User: My starting design is a 63-residue minibinder against a DUF6275 family protein from Eubacteriales. How does it sit?

Target: MTEKNFFKLIKSTIVSYYNKNVNKTDNKIITEDDVYVVWSCKTLQNYKALASTTVPDGIYYEITHNGNKNETYFDVYERLENFVVQQIESED

Binder: ESALERRLRELVEEIEELGKPYLYPPLERAVEEVIRSGDEEYMRQAIESLERYVRRLEEEASQ

Structure prediction before any mutation:
């Protein structure tokens, strides 16, 4: 597995996943140019990556490639909630 | 703290300024794991990929 092929797999898979499962109501579709690989690392026979898209939807992907099995796993994460707790300074 | 660790932390800070906030926790965890490994090859690979991502963010900000 080359780095180029790994990135291509990431981008094509995320595009397919997003357009089928995430973008159900918006009529927006993404292309591979919308996919960011935030970081990646090769460890022996395995690859890992963190990826996201240009869409600010709270979704990110953790990707792991097992070179021994020639399998690639996509973990899809979504931020369920974001809220702020404002602290009032009592003394500084 | 080594030069590689310092560079990784600088890149994380740049991404936190330019990127999406929901990426910060997984990014910080990934960088922490790379630093804790003590493996300079892993650190250099992470730096290279983070630099590519920063360039992508900067290009989009300029459009």
């Amino acid at each position: 597995m080359t780095e180029k092929n790994f990135f291509k797999l990431i981008k094509s898979t995320i595009v397919s996943y997003y357009n089928k499962n995430v973008n159900k109501t918006d009529n927006k579709i993404i292309t591979e140019d919308d996919v960011y690989v935030v970081w990646s690392c090769k460890t022996l026979q395995n690859y890992k990556a963190l990826a996201s898209t240009t869409v600010p939807d709270g979704i990110y992907y953790e990707i792991t490639h097992n070179g021994n099995k020639n399998e690639t796993y996509f973990d899809v994460y979504e931020r369920l909630e974001n809220f702020v707790v404002q602290q009032i300074e009592s003394e500084d | 703290e080594s030069a590689l660790e310092r560079r990784l932390r600088e890149l994380v800070e740049e991404i936190e300024e330019l990127g999406k906030p929901y990426l910060y926790p997984p990014l910080e965890r990934a960088v922490e794991e790379v630093i804790r490994s003590g493996d300079e090859e892993y650190m250099r690979q992470a730096i290279e990929s983070l630099e590519r991502y920063v360039r992508r963010l900067e290009e989009e900000a300029s459009q």

Reply: Its second and third helices lie across the target's strands, covering target Tyr36, Val38, Trp39, Leu50 and Tyr60, with salt bridges to target Glu3, Lys48 and Glu62. All structures and outcomes here are computed predictions, untested by experiment. Each mutant is compared with the parent, the best design so far.

User: Binder Lys20 grazes target residues Thr53 to Pro56, and binder Arg29 forms a salt bridge with target Glu62. What about Lys20Tyr with Arg29Phe?

Reply: This mutant ranks far lower, with no reliable placement on the target. Losing the charge pair may contribute, but the two swaps aren't separated.

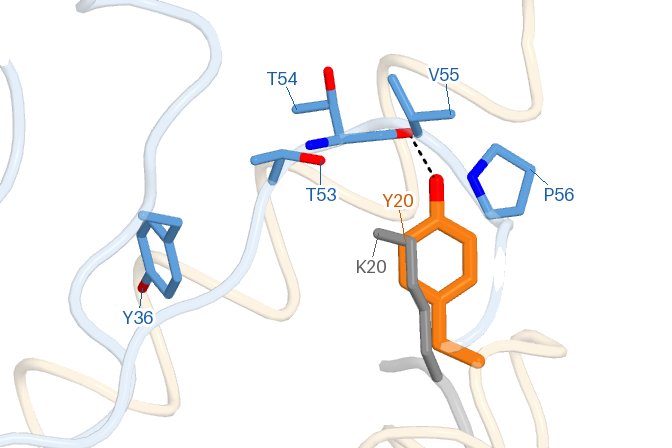
Lys20Tyr near target Tyr36 and Thr53 to Pro56, with the old side chain gray, the new one orange and target residues blue. Only one of the repeated predictions is pictured each time, with dashes for its possible hydrogen bonds; the text counts only contacts that most of the models share.

User: Binder Gln45 rests against target Cys41 and Lys42, hydrogen-bonding to the latter's backbone. How does Gln45Arg fare?

Reply: It ranks lower. Arginine pairs with target Glu3 instead, which apparently doesn't repay the lost packing and backbone bond.

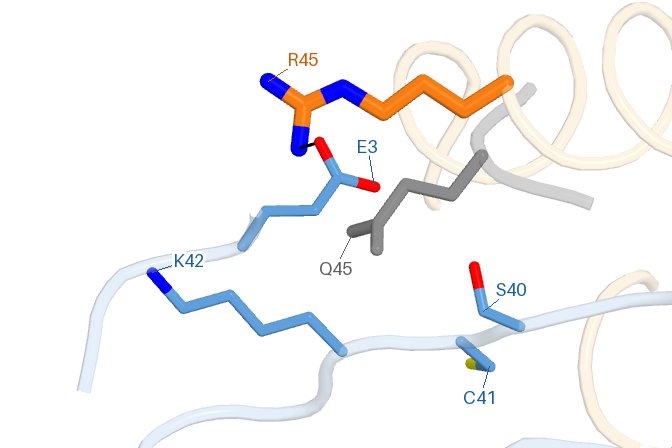
Gln45Arg with target Glu3, Cys41 and Lys42.

User: And Leu23Gln, where the leucine touches target Ser52 and Tyr60?

Reply: Far lower, and no dependable pose emerges. A polar amide probably suits this aromatic neighborhood poorly.

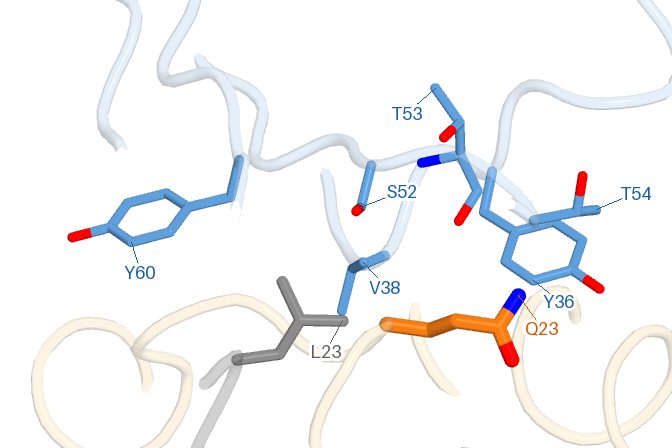
Leu23Gln, overlaid on the parent's pose, near target Val38, Ser52 and Tyr60.

User: Binder Pro26 sits against target Leu50 and Tyr60. What does Pro26Ala do?

Reply: It lowers the ranking. Alanine keeps both partners, so proline's advantage may lie in its ring's shape or rigidity.

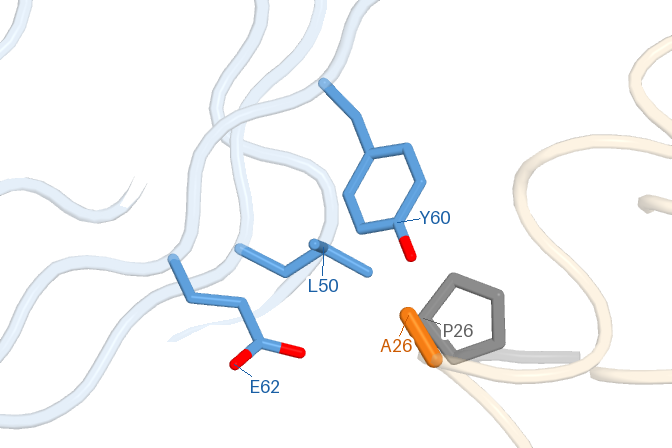
Pro26Ala beside target Leu50 and Tyr60.

User: The binder's own Leu50 contacts target Val38 and Trp39. What about Leu50Ala?

Reply: That ranks far lower, and the binder can't be placed with confidence. A methyl group is probably too small to cover this hydrophobic patch.

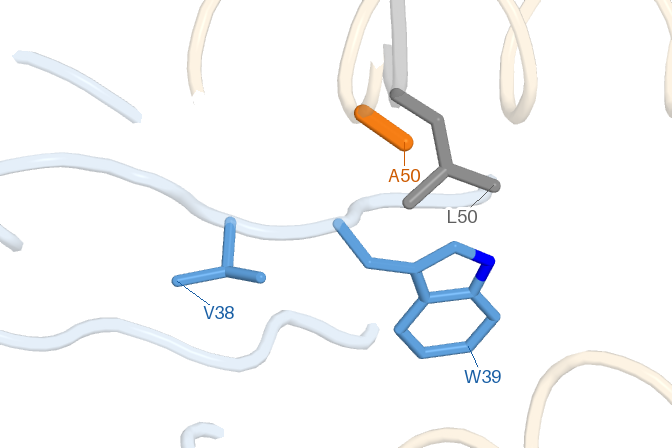
Binder Leu50Ala with target Val38 and Trp39.

User: Suppose Arg29Phe, at the bridge to target Glu62, comes with Tyr53Trp, whose tyrosine lies on target Tyr36 and Val38?

Reply: The pair ranks far lower and has no trustworthy pose. The missing charge, the larger ring or both could be responsible.

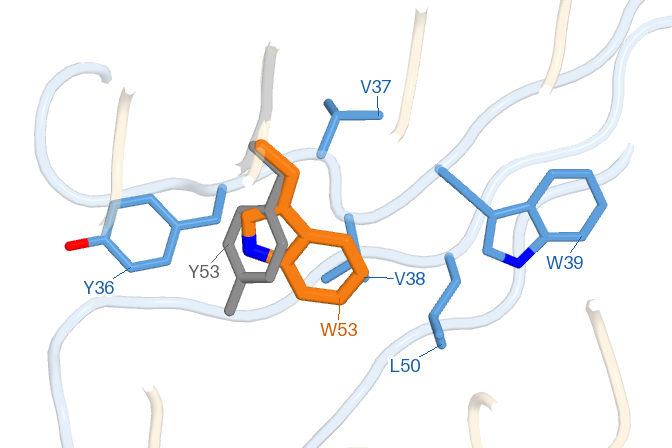
Tyr53Trp, overlaid on the parent's pose, near target Tyr36, Val38 and Trp39.

User: What about Tyr53Phe alone, against the same target Tyr36 and Val38?

Reply: It ranks higher and becomes the parent. Phenylalanine keeps both contacts, suggesting that this spot suits a nonpolar ring and has no need for the hydroxyl.

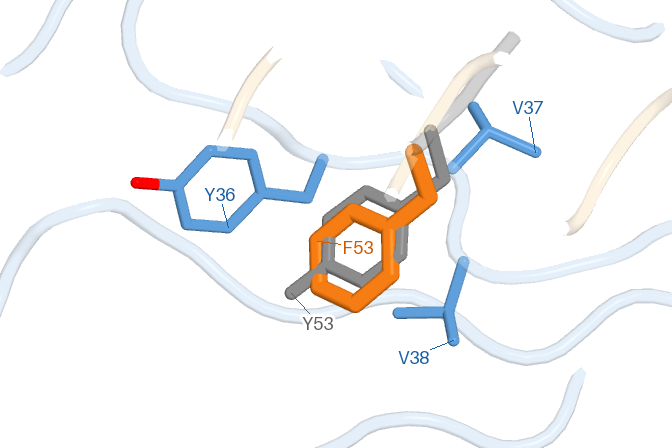
Tyr53Phe beside target Tyr36 and Val38.

User: Binder Ser49 touches target Trp39 and hydrogen-bonds to target Ser40's backbone, while binder Leu50 meets target Val38 and Trp39. How about Ser49Ala with Leu50Tyr?

Reply: The mutant falls far below the parent. Alanine loses the hydrogen bond, tyrosine keeps only target Val38, and binder Leu27 comes off that valine. The lost bond or crowding by the ring might explain it.

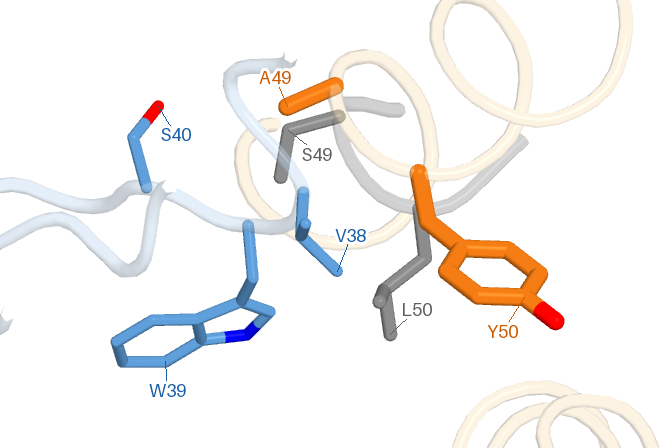
Ser49Ala and Leu50Tyr with target Val38, Trp39 and Ser40.

User: Binder Glu33 pairs with target Lys48, and binder Glu60 touches and hydrogen-bonds to target Tyr36. What happens with Glu33Lys plus Glu60Asp?

Reply: Together they rank lower. Aspartate keeps the contacts with target Tyr36, but lysine finds no steady partner, and binder Arg56 loses a bond to target Val35's backbone. Charge repulsion is plausible, though neither swap is isolated.

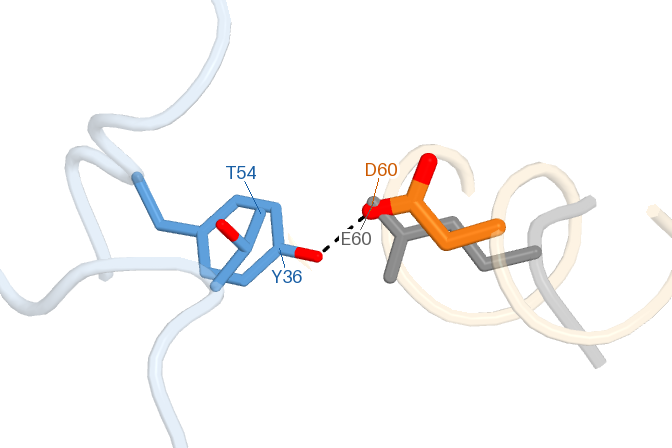
Glu60Asp near target Tyr36 and Thr54.

User: Binder Ala30 touches target Trp39. And Ala30Ile?

Reply: It ranks higher and is carried forward. Isoleucine reaches both Trp39 and Leu50 on the target, probably filling hydrophobic space. The gain comes despite losing binder Glu33's salt bridge.

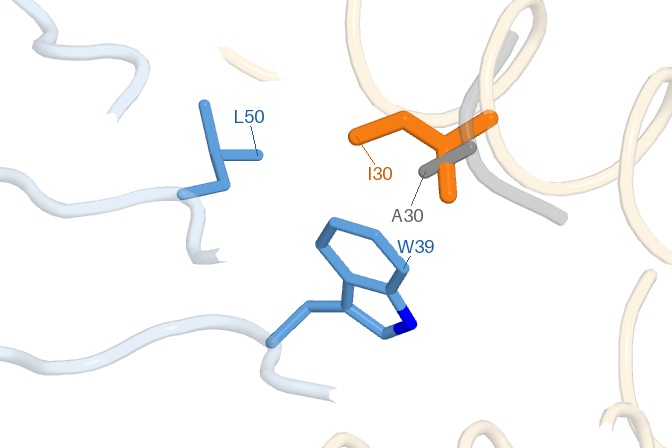
Ala30Ile with target Trp39 and Leu50.

User: What does Arg29Ala do by itself, given the arginine's pairing with target Glu62?

Reply: It sends the ranking far lower. Alanine makes no lasting target contact, which points to an important salt bridge and fits both mutants containing Arg29Phe.

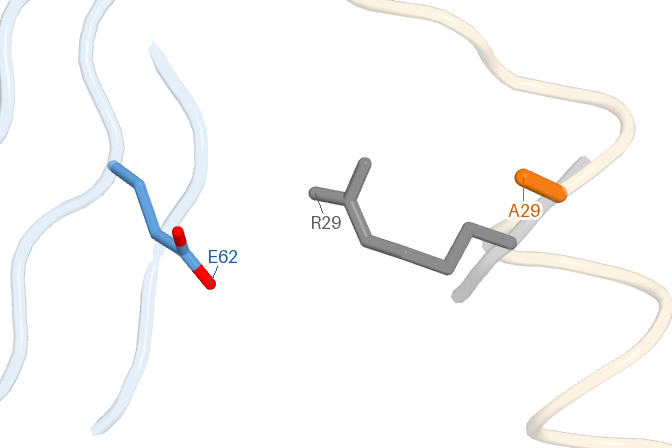
Arg29Ala near target Glu62.

User: Back at binder Glu60, bonded to target Tyr36, how does Glu60Arg compare?

Reply: It ranks about level, so the parent stays. Arginine keeps that hydrogen bond, touches target Thr54, and adds a salt bridge and backbone bond to target Asp33. The contacts don't explain why no gain follows.

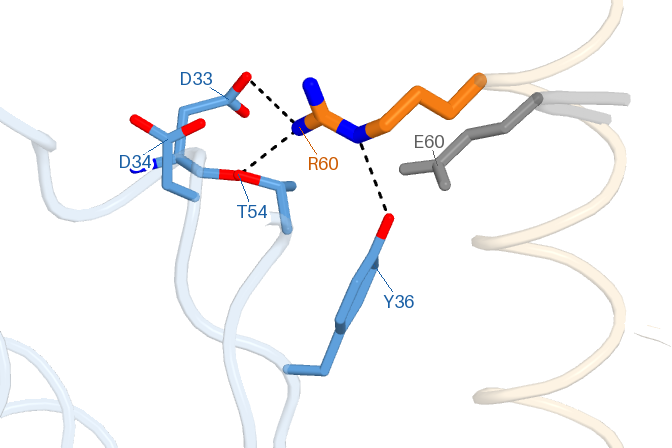
Glu60Arg with target Asp33, Tyr36 and Thr54.

User: And Glu60Trp, at that same contact with target Tyr36?

Reply: This one ranks far lower. Tryptophan leans on the tyrosine without hydrogen-bonding, and binder Arg56 loses its bond to target Val35. Aspartate and arginine both retain the tyrosine bond, so its loss may matter here.

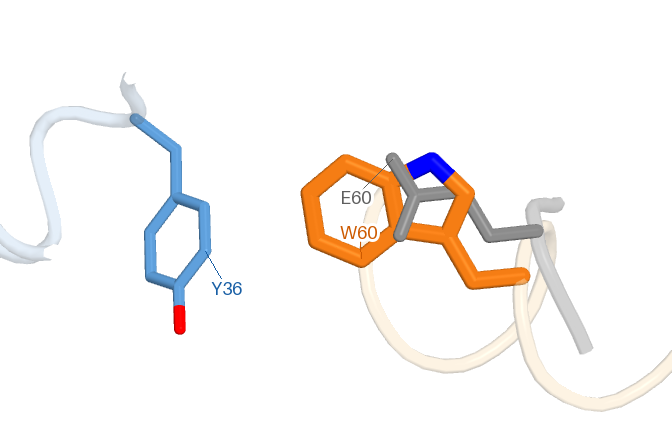
Glu60Trp beside target Tyr36.

User: Binder Phe53 lies on target Tyr36 and Val38. What about Phe53His?

Reply: Far lower than the parent. Histidine keeps both partners, but binder Leu23 and Leu50 leave target Val38, and binder Leu57 leaves target Tyr36. The smaller, more polar ring seems to loosen the hydrophobic cluster.

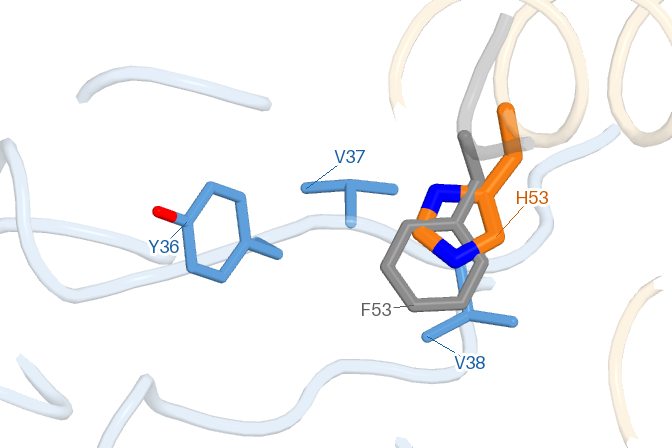
Phe53His with target Tyr36 and Val38.

User: Binder Pro21 only brushes target Arg79, and binder Ala46 hardly reaches target Trp39. How do Pro21Ala and Ala46Ser fare together?

Reply: They rank higher, and both join the parent. Ala21 remains peripheral, Ser46 hydrogen-bonds to target Trp39, and binder Tyr22 gains packing against target Ser52 and Tyr60, plus a bond to that serine. Ser46's bond or a shift in the second helix could help, so neither swap gets sole credit.

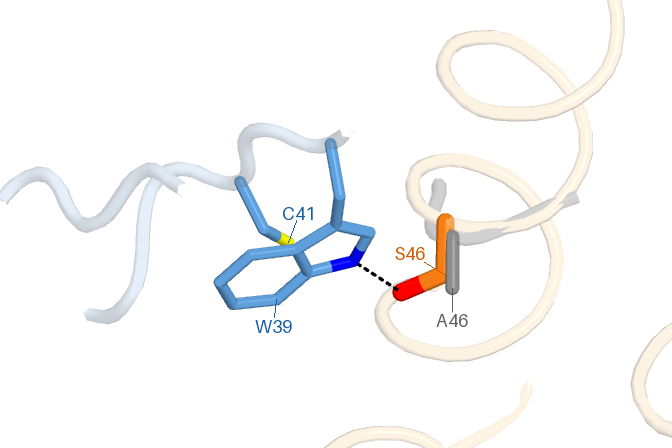
Ala46Ser near target Trp39 and Cys41.

User: Binder Tyr22 now bonds to target Ser52 and touches target Gly58, Tyr60 and Arg79. What does Tyr22Trp change?

Reply: The ranking is essentially unchanged, and tyrosine stays. On the target, tryptophan keeps Gly58 and the Ser52 bond while trading Tyr60 and Arg79 for Pro56, apparently an even exchange.

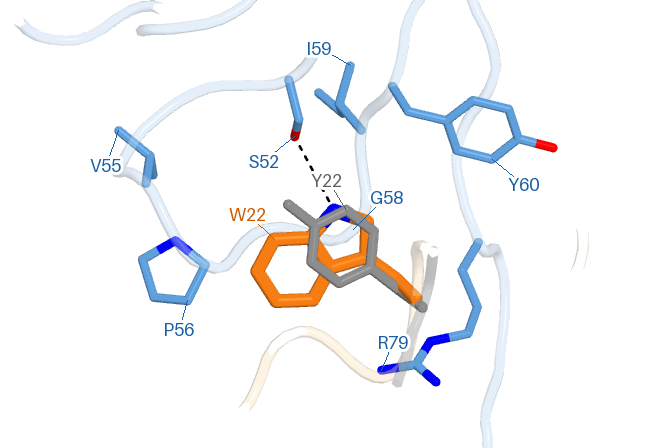
Tyr22Trp among target Ser52, Pro56, Gly58, Tyr60 and Arg79.

User: Which design is best overall?

Reply: The one carrying Pro21Ala, Ala30Ile, Ala46Ser and Tyr53Phe. It ranks far higher than the start and has a confidently predicted interface.

Sequence: ESALERRLRELVEEIEELGKAYLYPPLERIVEEVIRSGDEEYMRQSIESLERFVRRLEEEASQ

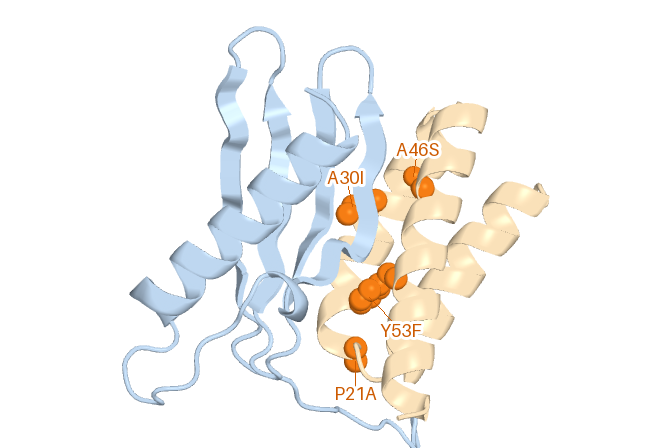
The final complex, with the target pale blue, the binder pale orange and side chains changed from the start as orange spheres.

User: What does this target want from a binder?

Reply: The predictions favor closely fitted nonpolar side chains over target Tyr36, Val38, Trp39, Leu50 and Tyr60. On the binder, that means leucines at 23 and 50, proline at 26, isoleucine at 30 and phenylalanine at 53.

Around that core they favor specific polar partners: binder Arg29 for target Glu62, binder Gln45 for target Lys42's backbone, and a long hydrogen-bonding side chain at 60 for target Tyr36. Binder Ser46 and Ser49 also make hydrogen bonds, though their value is seen only in paired swaps. Position 22 accepts tyrosine or tryptophan.

They disfavor shrinking the core residues or making them more polar, removing binder Arg29, and putting tryptophan at 60. Extra contacts alone don't guarantee a higher rank.